# Editing an antibody against a VapC toxin

Our target is a VapC family toxin from a type II toxin-antitoxin system of Rhizobium.

Target sequence: MRVIDSSVWIEILADGPCAGRLLEDVPAPQEIAMPSIIELELAKWIAREADSATLRKFLAFSSQCISAPLDTKRALMAAEVHRDLKLATADAIVYAAALEFEAELVTCDRHFESLPQVLYIPNK

Starting antibody Fv, numbered sequentially along each chain: VH: EVQLVESGGGLVQPGGSLRLSCATSGFTSNKSFVSWVRQAPGKGLVWIGEVIIFINFTNYTPSLKDQFTISRDNAKNTLYLQMNSLRAEDTAVYYCTRIYVQRNDNIELAKTYWGQGTLVTVSS VL: DIQMTQSPSSLSASVGDRVTITCRASQDINDYLNWYQQKPGKAPKLLIYYASRLQSGVPSRFSGSGSGTDFTFTISSLQPEDIATYYCQQDKSFLYTFGQGTKLEIK

Co-folded model of the target and the binder:
Amino acid sequence: MRVIDSSVWIEILADGPCAGRLLEDVPAPQEIAMPSIIELELAKWIAREADSATLRKFLAFSSQCISAPLDTKRALMAAEVHRDLKLATADAIVYAAALEFEAELVTCDRHFESLPQVLYIPNK
Amino acid sequence: EVQLVESGGGLVQPGGSLRLSCATSGFTSNKSFVSWVRQAPGKGLVWIGEVIIFINFTNYTPSLKDQFTISRDNAKNTLYLQMNSLRAEDTAVYYCTRIYVQRNDNIELAKTYWGQGTLVTVSS
Amino acid sequence: DIQMTQSPSSLSASVGDRVTITCRASQDINDYLNWYQQKPGKAPKLLIYYASRLQSGVPSRFSGSGSGTDFTFTISSLQPEDIATYYCQQDKSFLYTFGQGTKLEIK
Repeated sequence: MRVIDSSVWIEILADGPCAGRLLEDVPAPQEIAMPSIIELELAKWIAREADSATLRKFLAFSSQCISAPLDTKRALMAAEVHRDLKLATADAIVYAAALEFEAELVTCDRHFESLPQVLYIPNK
Repeated sequence: EVQLVESGGGLVQPGGSLRLSCATSGFTSNKSFVSWVRQAPGKGLVWIGEVIIFINFTNYTPSLKDQFTISRDNAKNTLYLQMNSLRAEDTAVYYCTRIYVQRNDNIELAKTYWGQGTLVTVSS
Repeated sequence: DIQMTQSPSSLSASVGDRVTITCRASQDINDYLNWYQQKPGKAPKLLIYYASRLQSGVPSRFSGSGSGTDFTFTISSLQPEDIATYYCQQDKSFLYTFGQGTKLEIK
């Protein structure tokens, strides 16, 4: 089970220098927990930087993933993460989802690098 | 310009295997998606499956999933259709195709690309 | 998966006739329906997308309508070059499906 952070998706979609390497760590959708905050971030980015066909394909893919909406339980856990780990709110929500689903968080964001259950892949 | 070229068709015995190739060009490697479609002689179009490159996702018509595998070699810009346990009803022209349809009324955003097709004949 | 049922399976008509082909989806596909023309020995050609939008370079005698589960494809005045097989195809889901096709012939 994995949570794929927005930083990973964006590097892949932008065809960045690490896109090919990062694709190796994106599992089948049945093995992905998809937080709604990541769907929000990607919908905004794709609408700005790509096109509606790309968005449709991404949303069709995300509908096959395990849904992780921000419910009360997850929101309260994210509040603890934000306080205790000093993560920004969006990052705390993502990490809280990873903890709840017992999932490895795959990310290019250095703020997660030292945390448990994180596969940090630098994209520079 | 986008181009799709199928190859690898031919005569194969029942129970045999065959691998078809689809050479692709003019695609952005991480934003492409390609389908395999077949058509038996005098019959209709049957969608086999699709690879959505930027999310590392392959999906199949359920009845064909156990018999067919779609794979990709990014280094060669080539997609493959592995066909196993072939039977007479698998005799068809096999196409690779990209069906790209956006909700905009702009002509440039509604594009489909089809290869020429490659014939597979399953006969003793 | 979503099943697409075309009607009729074959059709004969005279030049100048209005031709109508229908397509029914097994579940609601909104307007995510495409129409293709396939001439013998050729790959399919997209004519109409999103149920009613005409592809570039397609003559205005071709049209489409419908939403939800029931869709109609129309040729307002049949021409000799319109001899082909016509397919509907849904793209609402990952699992694209085609109708079984309608073979159109000139009397």

Every structure and binding effect here is a computed estimate that only experiments could confirm.

## Round 1

We begin with light-chain Lys92 to Leu, in CDR-L3, and predicted affinity is essentially unchanged. Neither version settles reliably on the target, so we have no contacts to interpret. The starting design remains the baseline.

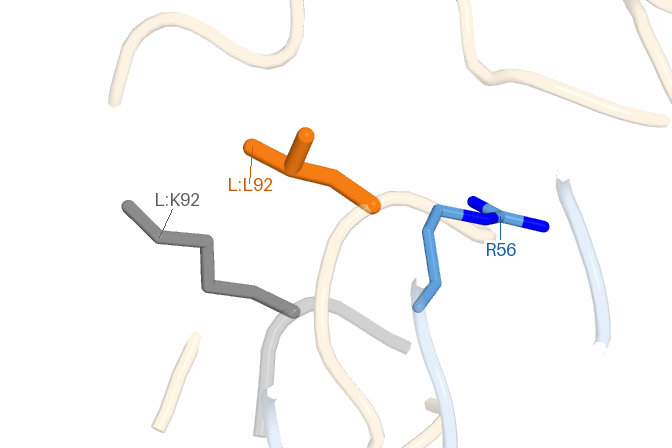
Light-chain Lys92 to Leu near target Arg56, with the old side chain gray, the new one orange and target residues blue. In every panel, a dashed line is a polar contact in that particular model; the text goes by what most predictions agree on, which may be fewer bonds.

## Round 2

Next comes heavy-chain Asn56 to Ile, in CDR-H2, which underperforms in silico. A hydrogen-bonding amide gives way to a branched hydrocarbon, but with both placements uncertain, we cannot say what is lost. Asn56 stays.

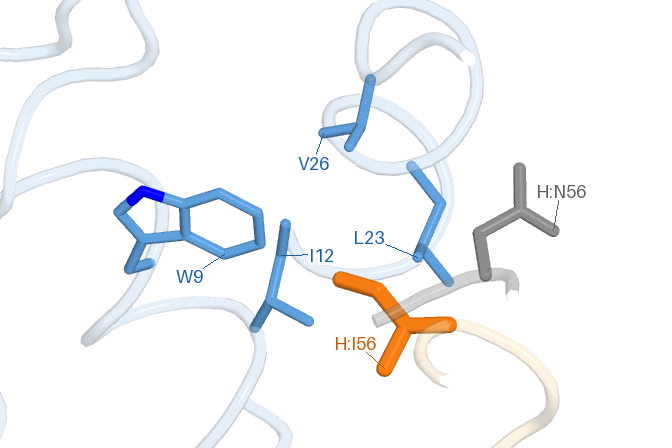
Heavy-chain Asn56 to Ile, with target Trp9, Ile12, Leu23 and Val26.

## Round 3

In CDR-H1, heavy-chain Lys31 to Leu is expected to reduce affinity. The edit removes a positive charge and a hydrogen-bond donor, though we still have no dependable complex to tell us whether either matters. We keep lysine.

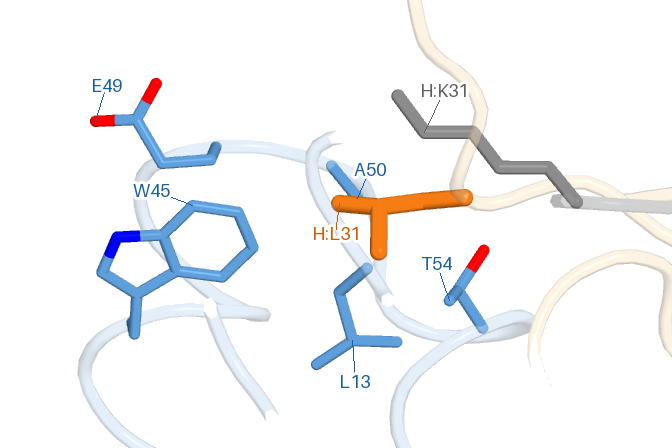
Heavy-chain Lys31 to Leu, with target Leu13, Trp45, Glu49, Ala50 and Thr54.

## Round 4

Back in CDR-L3, we take light-chain Asp91 to Ser, and predicted affinity is lower. Serine is smaller and uncharged. The binding mode is unresolved with either residue, and the baseline stands.

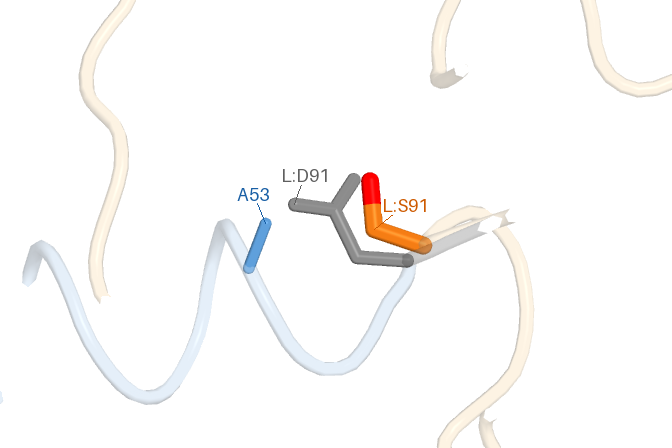
Light-chain Asp91 to Ser near target Ala53, with the old binder laid onto the new pose.

## Round 5

Light-chain Asp91 to Asn also underperforms in silico. Asparagine keeps roughly the shape of aspartate without its charge. Both neutral replacements fall short, so the charge may matter, although we have no trustworthy contacts to check. Asp91 stays.

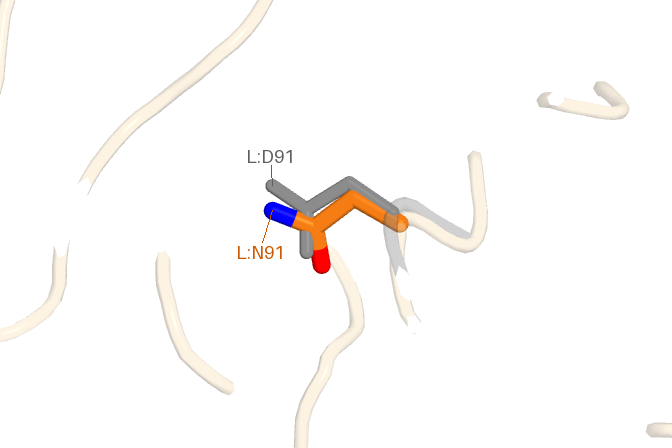
Light-chain Asp91 to Asn, with the old binder laid onto the new pose and no target residue close enough to draw.

## Round 6

With heavy-chain Phe54 to Val, in CDR-H2, predicted affinity drops. Valine offers much less nonpolar surface than an aromatic ring, but neither design docks convincingly enough to confirm that explanation. We set the edit aside.

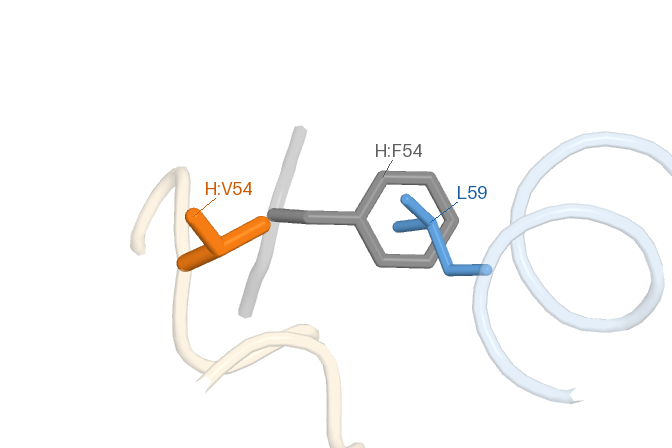
Heavy-chain Phe54 to Val near target Leu59, with the old binder laid onto the new pose.

## Round 7

One position along, heavy-chain Ile55 to Tyr is expected to reduce affinity. It brings in a bulky ring with a hydroxyl, and the antibody's placement remains in doubt. The baseline is unchanged.

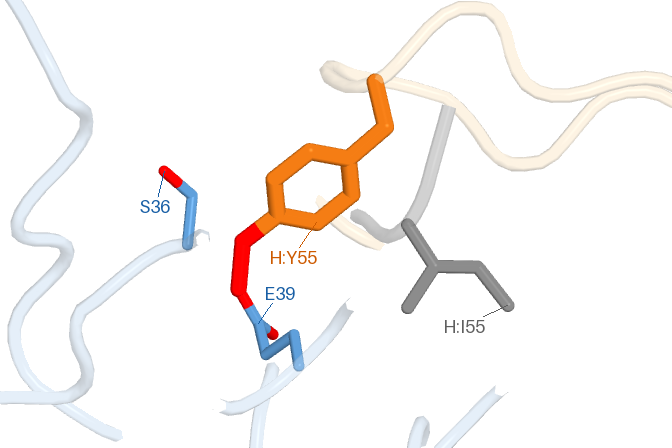
Heavy-chain Ile55 to Tyr near target Ser36 and Glu39, with the old binder laid onto the new pose.

## Round 8

What about heavy-chain Glu50 to Ile, at the start of CDR-H2? It underperforms in silico. An acid becomes a hydrocarbon, and again no reliable structure explains the result. We keep Glu50.

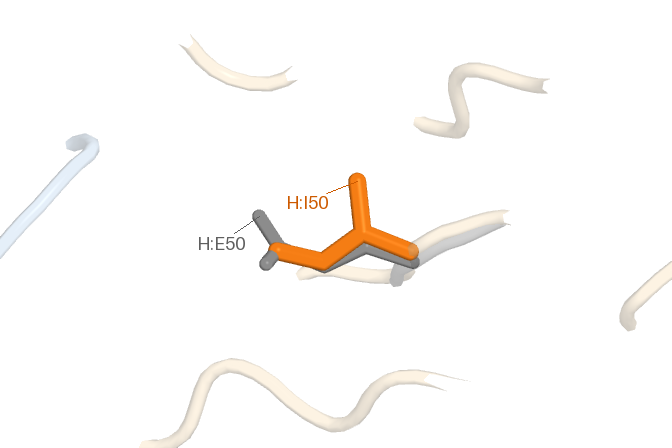
Heavy-chain Glu50 to Ile, with the old binder laid onto the new pose and no target residue close enough to draw.

## Round 9

For heavy-chain Phe54 to Leu, predicted affinity is lower. Leucine is larger than valine, yet both trail phenylalanine, suggesting that the ring's size or flatness matters. The complex is still uncertain, and Phe54 stays.

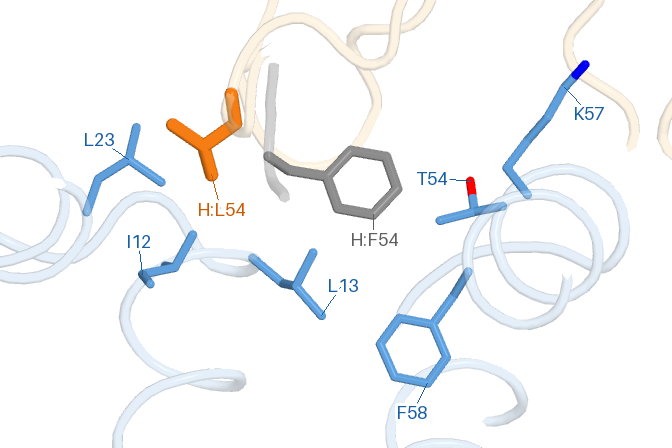
Heavy-chain Phe54 to Leu, with target Ile12, Leu13, Leu23, Thr54, Lys57 and Phe58.

## Round 10

Now we change heavy-chain Ile55 to Leu, and the modelled interface improves dramatically. Where isoleucine gave no credible binding mode, we get a well-defined one, with leucine nestled against target Trp9, Lys57, Phe58 and Phe61.

Notice that these two side chains are isomers. Leucine branches one carbon farther from the backbone, which plausibly lets it fit among the three aromatic rings. Tyrosine did not help here, so shape seems to count for more than bulk. This is our new baseline.

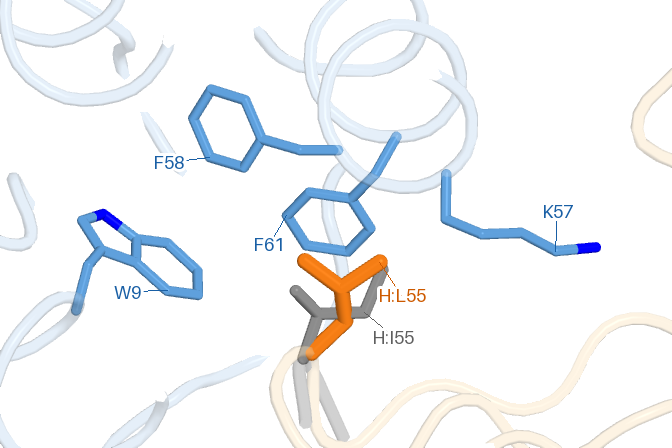
Heavy-chain Ile55 to Leu, with target Trp9, Lys57, Phe58 and Phe61.

## Round 11

We make the same swap nearby, heavy-chain Ile52 to Leu, and predicted affinity is far lower. Isoleucine rests against target Lys57; with leucine, the whole complex becomes uncertain again. Branching close to the backbone may suit this contact or support the loop's shape. Ile52 stays.

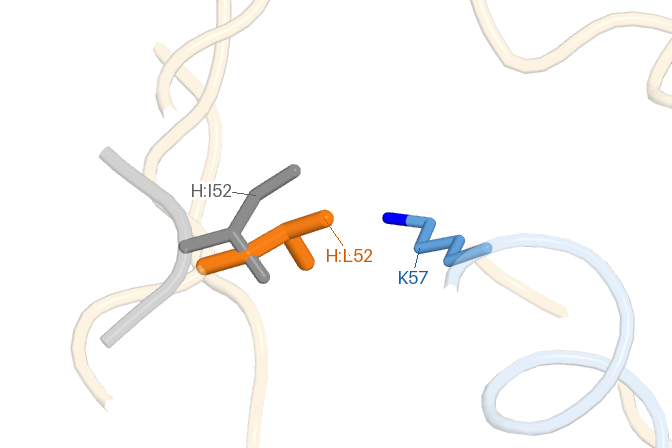
Heavy-chain Ile52 to Leu, with target Lys57.

## Round 12

Heavy-chain Lys31 to Arg is expected to enhance affinity. Lysine lies against target Leu13 and Ala50 and donates a hydrogen bond to the Leu13 backbone. Arginine preserves all of that and adds a hydrogen bond to the backbone of target Glu49. Its guanidinium group can donate in several directions, which probably lets it bridge the two sites. Arg31 joins the baseline.

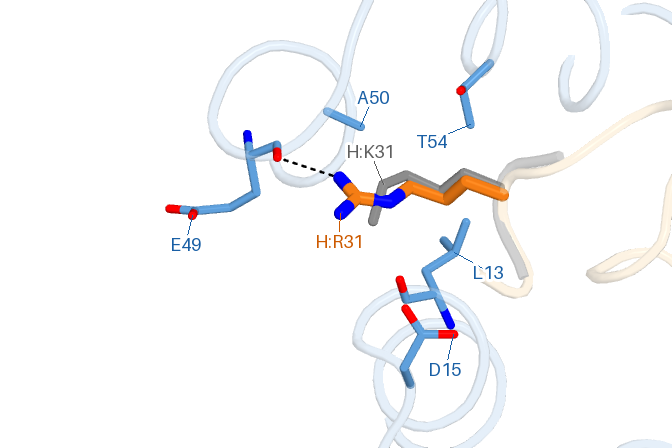
Heavy-chain Lys31 to Arg, with target Leu13, Asp15, Glu49, Ala50 and Thr54.

## Round 13

With heavy-chain Glu50 to Asp, the modelled interface deteriorates sharply. Both acids form a salt bridge with target Lys57, so we look elsewhere. Heavy-chain Ser29 and Asn30 each lose a hydrogen bond to target Asp15, and Asn30 loses its contact with target Ile12.

New backbone hydrogen bonds, from heavy-chain Arg31 to target Thr54 and from light-chain Phe94 to target Lys57, do not make up for this. Perhaps the shorter acid holds its bridge only by shifting the antibody at the expense of CDR-H1. We keep glutamate.

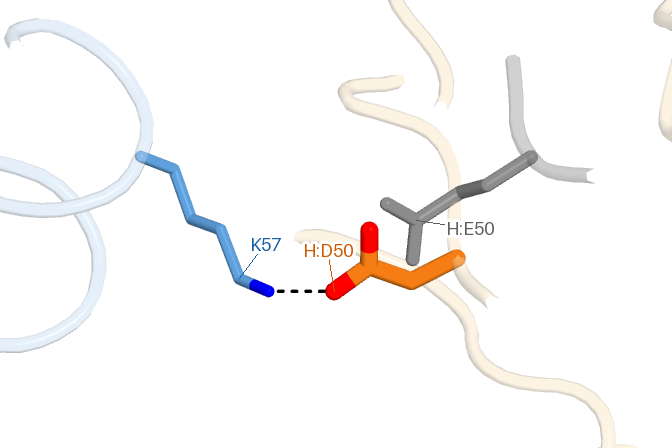
Heavy-chain Glu50 to Asp, with target Lys57.

## Round 14

We revisit light-chain Lys92 to Leu on the current baseline, and it performs about equally in silico. Either residue hydrogen-bonds to target Arg56 through its own backbone, which likely explains why the side chain makes so little difference. Lys92 stays.

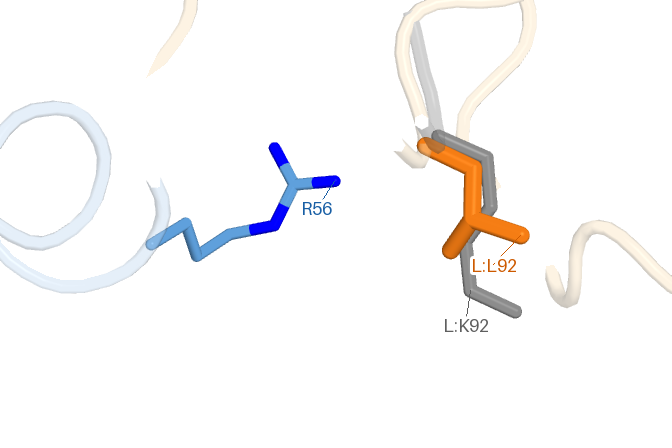
Light-chain Lys92 to Leu, with target Arg56.

## Round 15

In CDR-H3, heavy-chain Arg103 to Lys gives higher predicted affinity. Arginine uses its backbone to hydrogen-bond to target Ser52, whereas lysine uses its side chain to reach the backbone of target Ala47. The charge is the same, so the smaller tip may simply fit this spot better. We carry Lys103 into the baseline.

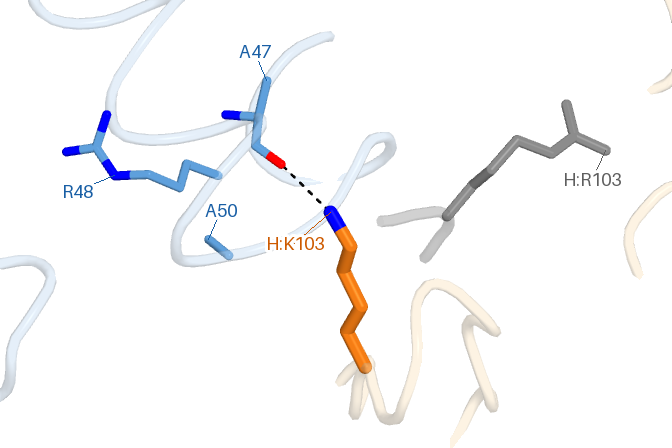
Heavy-chain Arg103 to Lys near target Ala47, Arg48 and Ala50, with the old binder laid onto the new pose.

## Round 16

Heavy-chain Arg31 to Phe is expected to reduce affinity substantially. In the current baseline, arginine touches target Leu13 and Ala50 and forms a salt bridge with target Asp51. Phenylalanine keeps both nonpolar contacts and adds target Thr54, but loses the bridge, and the antibody shifts.

Heavy-chain Asn56 now touches target Leu23, and heavy-chain Tyr100 contacts and hydrogen-bonds to target Asp51. Meanwhile, heavy-chain Ser29 loses its bond to target Asp15, and heavy-chain Asn30 lets go of target Ile12. Since leucine also fell short at position 31, we infer that nonpolar contact cannot replace a positively charged donor there. Arg31 stays.

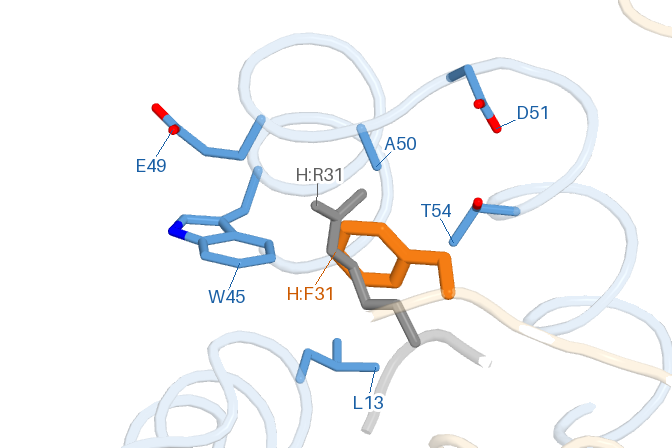
Heavy-chain Arg31 to Phe, with target Leu13, Trp45, Glu49, Ala50, Asp51 and Thr54.

## What this target wants

Our best design comes from round 15 and carries three heavy-chain edits: Ile55 to Leu, Lys31 to Arg and Arg103 to Lys. It far outperforms the start in silico, with a confidently modelled interface.

Final sequence: VH: EVQLVESGGGLVQPGGSLRLSCATSGFTSNRSFVSWVRQAPGKGLVWIGEVIIFLNFTNYTPSLKDQFTISRDNAKNTLYLQMNSLRAEDTAVYYCTRIYVQKNDNIELAKTYWGQGTLVTVSS VL: DIQMTQSPSSLSASVGDRVTITCRASQDINDYLNWYQQKPGKAPKLLIYYASRLQSGVPSRFSGSGSGTDFTFTISSLQPEDIATYYCQQDKSFLYTFGQGTKLEIK

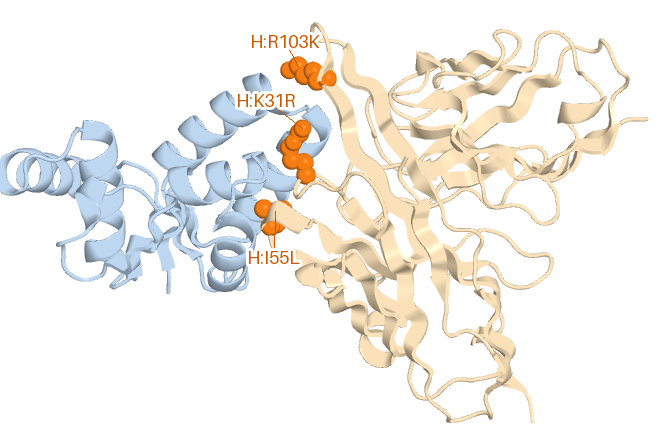
The final complex, with the target pale blue, the binder pale orange and side chains that differ from the start as orange spheres.

First, the predictions favor well-fitted hydrophobic side chains in CDR-H2. Heavy-chain Leu55 meets the aromatic patch of target Trp9, Phe58 and Phe61, while heavy-chain Phe54 covers target Leu13, Thr54 and Phe58. Heavy-chain Ile52 lies against target Lys57.

Second, they favor complementary charges with the right reach. Heavy-chain Glu50 pairs with target Lys57, light-chain Asp91 with target Arg56, and heavy-chain Arg31 with target Asp51.

Third, they favor hydrogen bonds around that core. Heavy-chain Asn56 reaches the target backbone at Leu23 and Val26, and heavy-chain Lys103 reaches it at Ala47. Heavy-chain Ser29 and Asn30 hold target Asp15; they are never edited, but two large setbacks coincide with weakening their grip.

The predictions argue against making heavy-chain positions 31, 50 or 56 hydrophobic, shrinking heavy-chain Phe54, or neutralizing light-chain Asp91, though most of those comparisons come from uncertain complexes. They also warn against treating similar residues as interchangeable. On the heavy chain, this target is predicted to prefer leucine at 55 but isoleucine at 52, arginine at 31 but lysine at 103, and glutamate over aspartate at 50.